User: A tryptophan on a loop is the landmark of this site on a DUF6265 family protein from Sphingomonadaceae. How does the starting minibinder meet it?

Target: MHFWIPILALAALPASSLAGVADETRSAAPGVAPPAASIESLAWLEGSWHGPGLGGDATEVYAAPEAGQITGHFTQTQKGKVAFYELIQIVPVGRSLAYRLRHFNADLTGWEDKTGKPESFPLVAMEKDAVHFDGLSMRRLGPNRIDVWVRIDGKAPREVLFSYTRTR

Starting binder: MVFNFSDEAIEQFVEEAIDNPDFADIYELIKNNDLDEADDRLDELWEESPDEGFYVAVFLQMLNRVRKRQQ

Here is the predicted structure of the unmutated complex.
């Protein structure tokens, strides 16, 4: 079992006092092919989701699967102002999937304009009620609740929780 | 949402954050290459001021890039 608890998570104390890493996210391993998966397995993402994250609020929207992919978008709000947006795709790559996105300022100027390439994160694992892309894990807790965990890379990687409730 | 901000976005948000003395102090630690202390201060700020979590995440990304450039 090579993706259960890496040494990155330490649970000897209450989670609120731990300066380190919660272990909800997964990392792609060098030389390991992404698992086969169908975009239809992610149909449960469809909807509009809102909740706290990063000390502010976020909205994340996913369309139903169409034309072999899912499109979506994300808004981070801090202190009543938009910090940034994302335009999101979940697309087939070989027999697997990837999560792709580009970032935009509130005025729609794009952060990736100079490279012209979206960020892309391969699928790492698929579970009955969760999907794990490299650094991004989404867990279905019920028809109106998902948790989204995002890794911040570093010497001691951290994770952020977006605790979403369906708004439509 | 995935954390891999462009260098320009990091710079933009750092400029917003350093009006707060806590972030200004951490920025100076990073500039002076006191990276482990900056890391510890970001952990403290994460726990003590959760409403600043966005800017803590920005600074953690900057710190990681500084560390990578030294390797």
């Amino acid at each position: 079992m090579h993706f259960w608890i890496p040494i990155l998570a330490l649970a000897a104390l209450p989670a609120s006092s731990l300066a380190g890493v919660a272990d909800e996210t997964r990392s792609a391993a060098p030389g390991v092919a992404p698992p086969a998966a169908s975009i239809e397995s992610l149909a449960w993402l469809e909807g509009s989701w809102h909740g706290p994250g990063l000390g502010g609020d976020a909205t994340e929207v996913y369309a139903a699967p169409e034309a072999g992919q899912i499109t979506g978008h994300f808004t981070q709000t801090q202190k009543g102002k938009v910090a940034f947006y994302e335009l999101i795709q979940i697309v087939p790559v070989g027999r697997s999937l990837a999560y792709r996105l580009r970032h935009f300022n509130a005025d729609l100027t794009g952060w990736e304009d100079k490279t012209g390439k979206p960020e892309s994160f391969p699928l790492v694992a698929m579970e009955k009620d969760a999907v794990h892309f490299d650094g991004l894990s989404m867990r279905r807790l019920g028809p109106n609740r998902i948790d989204v965990w995002v890794r911040i890379d570093g010497k001691a990687p951290r994770e952020v929780l977006f605790s979403y409730t369906r708004t439509r | 949402m995935v954390f891999n901000f462009s260098d320009e976005a990091i710079e933009q948000f750092v400029e917003e954050a350093i009006d707060n003395p806590d972030f200004a102090d951490i920025y100076e630690l990073i500039k002076n290459n006191d990276l482990d202390e900056a890391d510890d201060r970001l952990d403290e700020l994460w726990e003590e001021s959760p409403d600043e979590g966005f800017y803590v995440a920005v600074f953690l990304q900057m710190l990681n890039r500084v560390r990578k450039r030294q390797q």

Advisor: The complexes are models, so structures and binding outcomes alike are computed, not measured. Binder Phe5, Ala9 and Phe13 gather around that tryptophan, target Trp111. The binder's first three residues lie across the target's strands, while its third and fourth helices meet target Leu54, Ile152, Lys155 and Arg158. Each candidate is compared with the template, the best design so far.

User: Does Glu8Asp with Glu47Lys raise, lower or preserve binding?

Advisor: It preserves predicted binding, and the template stays. The shorter Asp8 in helix 1 keeps the salt bridge to target Lys114, while Lys47 only grazes target Ala19.

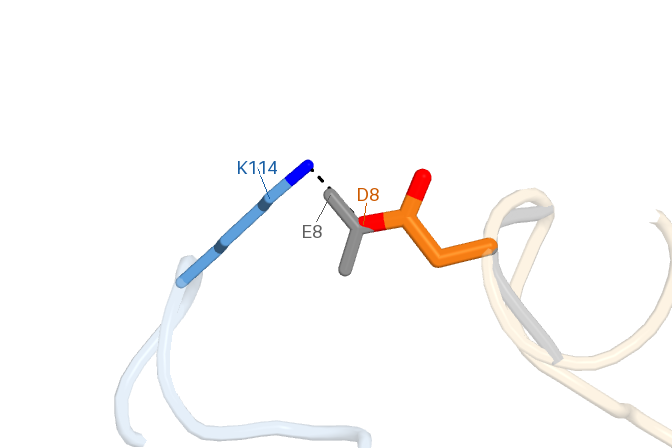
Glu8Asp beside target Lys114, with the old side chain gray, the new one orange and the target blue. Only one of the repeated predictions is pictured each time, with dashes for its possible hydrogen bonds; a bond that most other predictions lack is treated as absent in the text.

User: What's the verdict on Glu52Ala with Phe54Tyr?

Advisor: Unfavorable: much weaker predicted binding. Ala52 loses the salt bridge to target Lys79. Tyr54 keeps its backbone hydrogen bond to target Leu54 but leaves Gln76. Its hydroxyl may suit these largely nonpolar surroundings poorly, though either substitution could be responsible.

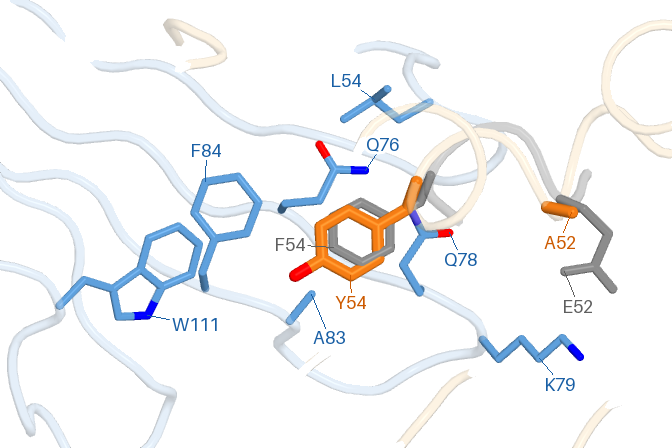
Phe54Tyr and Glu52Ala with target Leu54, Gln76, Lys79 and Phe84.

User: Characterise the outcome of Asp43Glu with Gln61Ser.

Advisor: Impaired binding is predicted. Glu43 in helix 3 still pairs with target Arg158 and now reaches Ala19, while Ser61 gives up a faint contact with target Ile152. Contacts lost elsewhere, including binder Phe5 against target Phe84, may matter more.

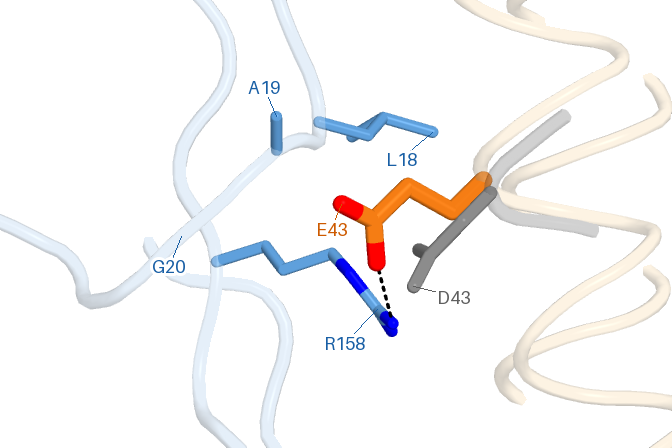
Asp43Glu with target Ala19 and Arg158.

User: How should Asp39Tyr with Pro50Tyr affect complex formation?

Advisor: It is predicted to be strongly disfavored. Tyr39 trades a salt bridge with target Arg158 for contact with Gly154 and Lys155, and Tyr50 rests against target Gly55. The added bulk probably cannot replace a charge pair and a loop-stiffening proline.

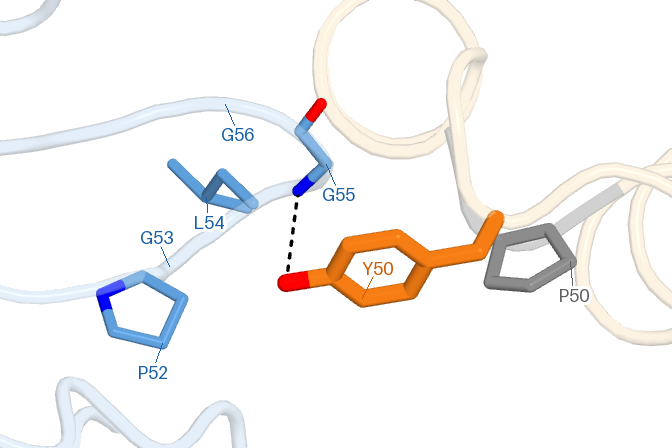
Pro50Tyr near target Leu54 and Gly55.

User: Does Phe13Leu with Pro50Asn make this a weaker binder?

Advisor: Yes, far weaker in the prediction. Leu13 no longer reaches target Trp111. Asn50 gains hydrogen bonds to the target backbone at Ser16 and Gly55, apparently too little to offset losing the aromatic contact, the proline, or both.

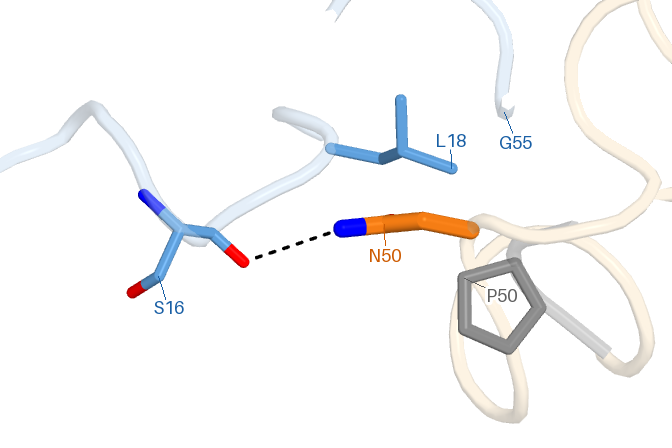
Pro50Asn with target Ser16, Leu18 and Gly55.

User: Does Val2Ile with Ala9Val raise, lower or preserve binding?

Advisor: It lowers predicted binding. Val2 nestles among target Tyr99, Leu101, Phe121 and Leu136, whereas Ile2 lies against target Leu54 and Phe84, suggesting the original pocket has little spare room. Val9 still meets target Trp111.

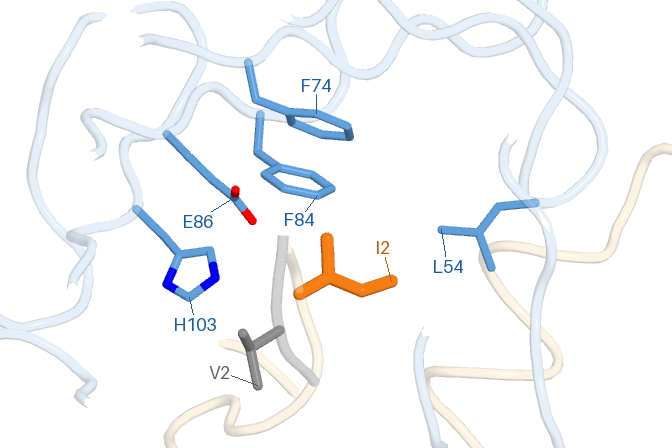
Val2Ile with target Leu54, Phe84 and Glu86, the old binder laid onto the new pose.

User: What's the verdict on Val2Lys with Ala9Leu?

Advisor: Unfavorable: much weaker modelled binding. Lys2 forms a salt bridge with target Glu86 but abandons most of valine's hydrophobic partners. Leu9 touches target Asn105 as well as Trp111, and the binder shifts. Both a charge in the pocket and crowding at the tryptophan are plausible costs.

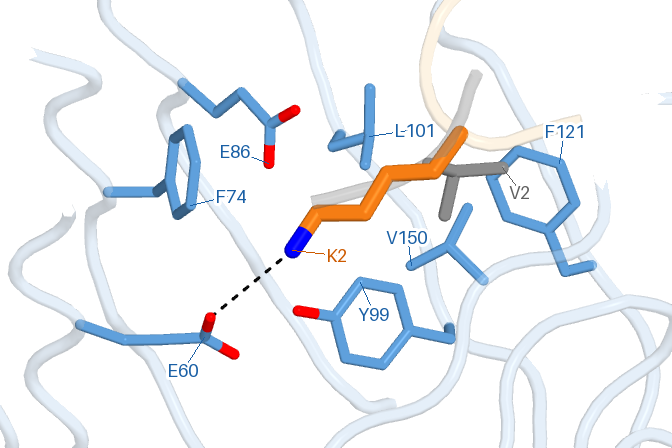
Val2Lys with target Glu86, Tyr99, Leu101 and Phe121.

User: Characterise the outcome of Asp51Glu with Arg67Glu.

Advisor: Essentially unchanged binding is predicted. Binder position 51 only skims the target with either acid. Glu67 removes a positive charge near target Lys155 but also most of the contact there, so the effects may cancel.

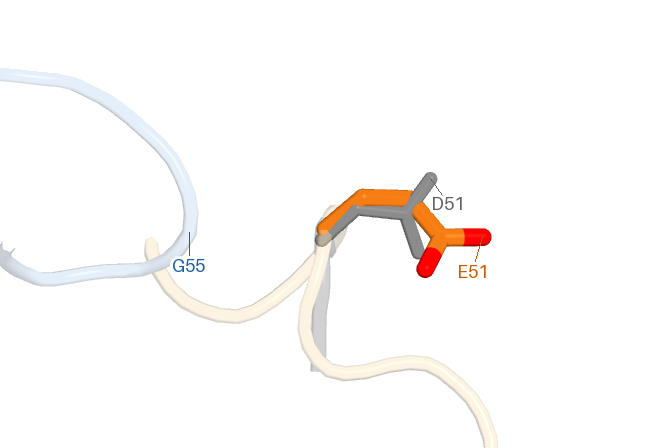
Asp51Glu near target Gly55.

User: How should Asp39Gly with Ala57Glu affect complex formation?

Advisor: It is predicted to be heavily disfavored. Gly39 loses the salt bridge to target Arg158. Glu57 picks up that arginine and presses against target Ile152, but the binder moves. Relocating the acid seems a poor exchange, and glycine may also loosen helix 3.

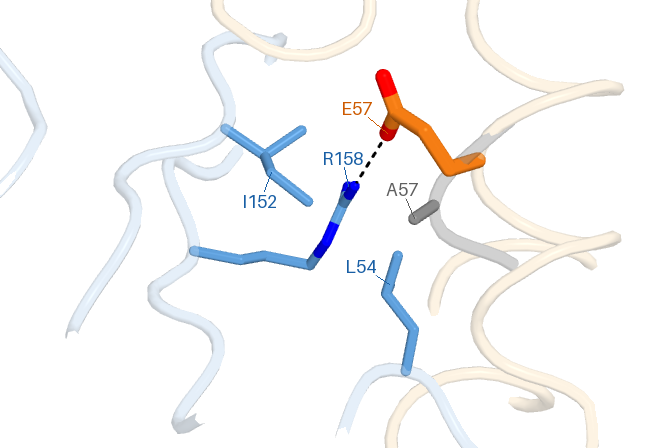
Ala57Glu with target Leu54, Ile152 and Arg158.

User: Does Ala9Met with Glu47Gln weaken the binder?

Advisor: Yes, it is predicted to be weaker. Met9 touches target Trp111 as alanine does, and binder position 47 has no lasting contact either way. The contacts leave this result unexplained.

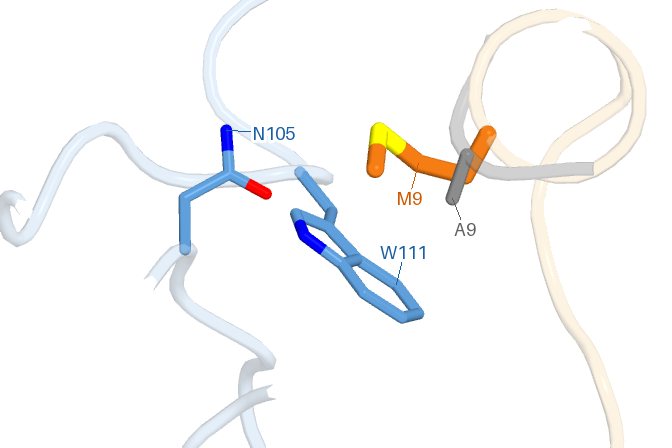
Ala9Met with target Asn105 and Trp111.

User: Does Phe3Leu with Ser6Pro raise, lower or preserve binding?

Advisor: It raises predicted binding, and both substitutions enter the template. Leu3 keeps target Leu54, Val150 and Ile152, releasing Val160. Pro6 settles against target Trp111, which serine only brushes, and may steady the binder's loop. Binder Met1 also gains a backbone hydrogen bond to target Glu60. Neither substitution can be credited alone.

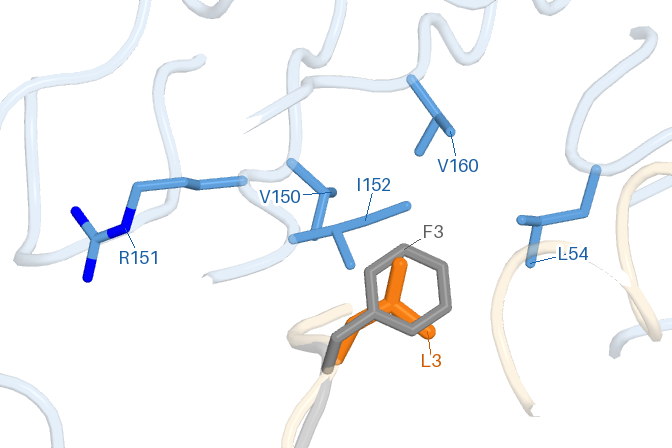
Phe3Leu with target Leu54, Val150, Ile152 and Val160.

User: What's the verdict on Gly53Leu with Phe54Leu?

Advisor: Favorable: stronger predicted binding, so this candidate becomes the template. In helix 4, Leu53 supplies a hydrophobic side chain against target Leu54 and Val160. Binder Leu54 keeps the backbone hydrogen bond but lets go of target Ala83 and Phe84. Binder Trp46 also gains contact with target Gly20, Arg158 and Glu159. Better filling of this patch may explain the pair's gain.

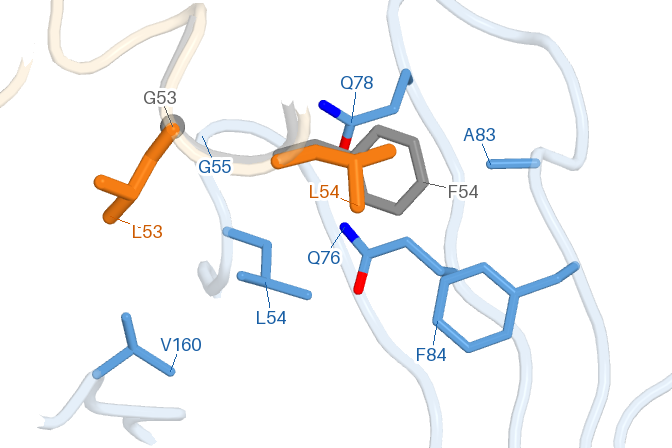
Phe54Leu and Gly53Leu with target Leu54, Gln78, Phe84 and Val160.

User: Characterise the outcome of Leu3Lys with Leu54Trp.

Advisor: Severely impaired binding is predicted. Lys3 leaves target Leu54 and Ile152, and binder Met1 loses target Phe74 and Phe84. Trp54 recovers contact with target Ala83 and Phe84. A charge in the hydrophobic N-terminal segment is a likely cost, although the larger ring may contribute.

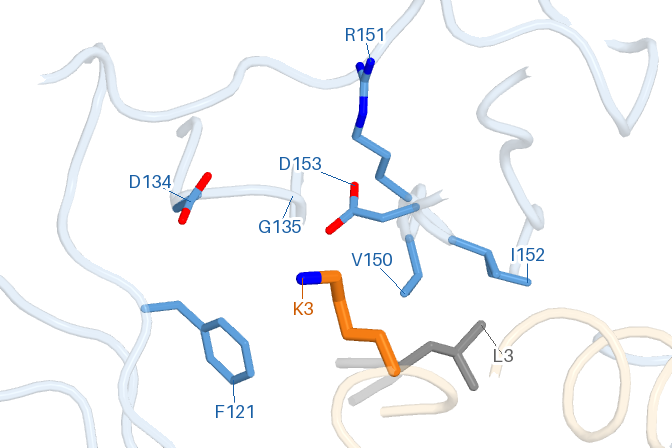
Leu3Lys with target Phe121, Val150, Arg151 and Ile152.

User: How should Glu47Gly with Pro50Asp affect complex formation?

Advisor: It is predicted to be strongly disfavored. Gly47 loses the template's contact with target Ala19, and Asp50 finds no steady partner. The binder repositions, and its Met1 loses backbone hydrogen bonds to target Glu60 and Glu86. Extra flexibility in helix 3 and the following loop could be the cause.

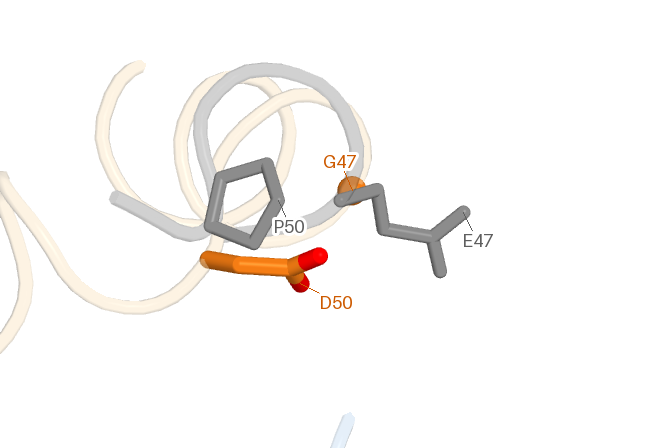
Glu47Gly and Pro50Asp, the old binder laid onto the new pose, with no target residue close enough to draw.

User: Does Phe5Ile with Asn64Gly weaken the binder?

Advisor: Yes, it is expected to be much weaker. Phe5 spans target Phe84 and Trp111, while Ile5 reaches only the tryptophan. Gly64 loses target Asp153 and Gly154, and binder Leu3 slips off target Leu54 and Val150. Either substitution could do the damage.

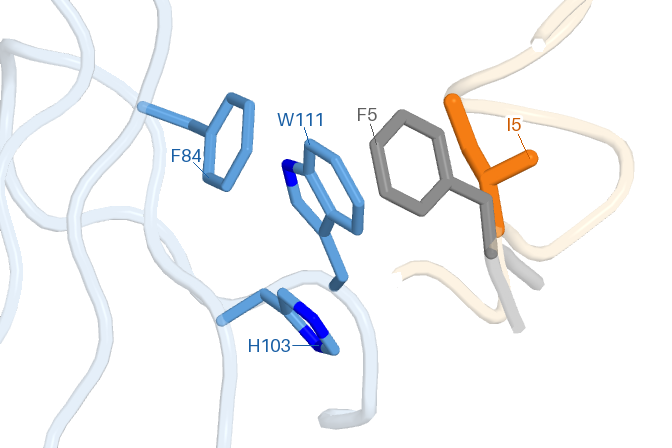
Phe5Ile with target Phe84, His103 and Trp111.

User: Does Asn4Gln with Asp43Gln raise, lower or preserve binding?

Advisor: It preserves predicted binding, so the template stands. Gln4 loses the hydrogen bond to target Glu119 but stays against Phe121. Gln43 replaces its salt bridge with hydrogen bonds to target Arg158 and the Ala19 backbone, suggesting a neutral polar group can serve here.

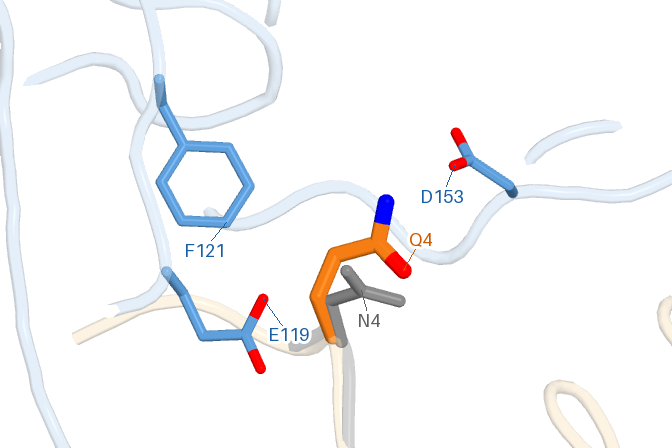
Asn4Gln with target Glu119 and Phe121.

User: What's the verdict on Glu8Lys with Glu52Thr?

Advisor: Indifferent: no real change is predicted. Lys8 forfeits the salt bridge to target Lys114, which therefore seems dispensable. Glu52 only brushes target Lys79 in this template, so threonine has little to lose.

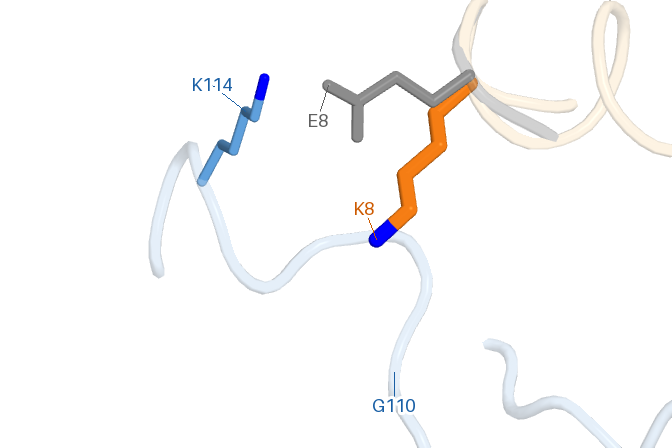
Glu8Lys with target Gly110 and Lys114.

User: Characterise the outcome of Leu54Val with Leu60Trp.

Advisor: Impaired binding is predicted. Val54 keeps the backbone hydrogen bond to target Leu54 but no longer nestles against that residue. Trp60 meets target Ile152 and Arg158 as leucine does, while binder Trp46 loses both, perhaps crowded out by the new ring.

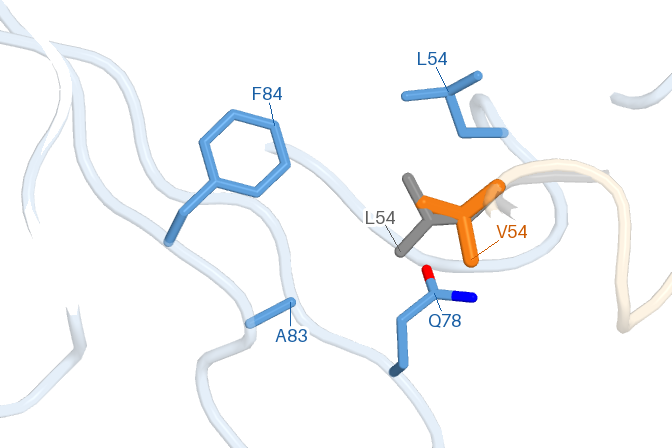
Leu54Val with target Leu54, Gln78, Ala83 and Phe84.

User: Which design is best overall?

Advisor: The one carrying Phe3Leu, Ser6Pro, Gly53Leu and Phe54Leu, which is predicted to bind far better than the start, with a confidently modelled interface.

Final binder: MVLNFPDEAIEQFVEEAIDNPDFADIYELIKNNDLDEADDRLDELWEESPDELLYVAVFLQMLNRVRKRQQ

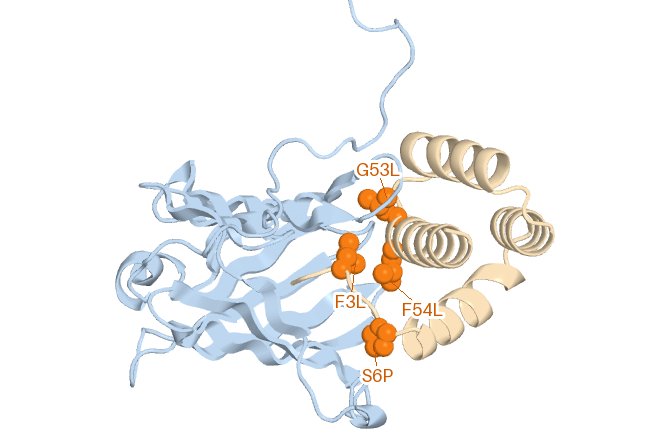
The whole final complex, target pale blue and binder pale orange, with side chains that differ from the start as orange spheres.

User: What does this target want from a binder?

Advisor: The predictions favor a hydrophobic N-terminal segment on the target's strands: Met1 held by backbone hydrogen bonds, a compact Val2 in its pocket, and Leu3 against target Val150 and Ile152. Around target Trp111, they favor aromatic rings at binder positions 5 and 13, proline at 6 and a small alanine at 9.

On the binder's later helices, they favor Trp46 and leucines at 53, 54 and 60 covering target Leu54, Ile152 and Val160, with binder Asp39 facing target Arg158 and Pro50 in the connecting loop. Binder positions 4, 8, 51 and 67 appear tolerant.

Because the substitutions come in pairs, individual blame is an inference. Still, the predictions argue against lysine at binder position 2 or 3, larger residues at 9, new glycines in the helices, and replacing Asp39 or Pro50.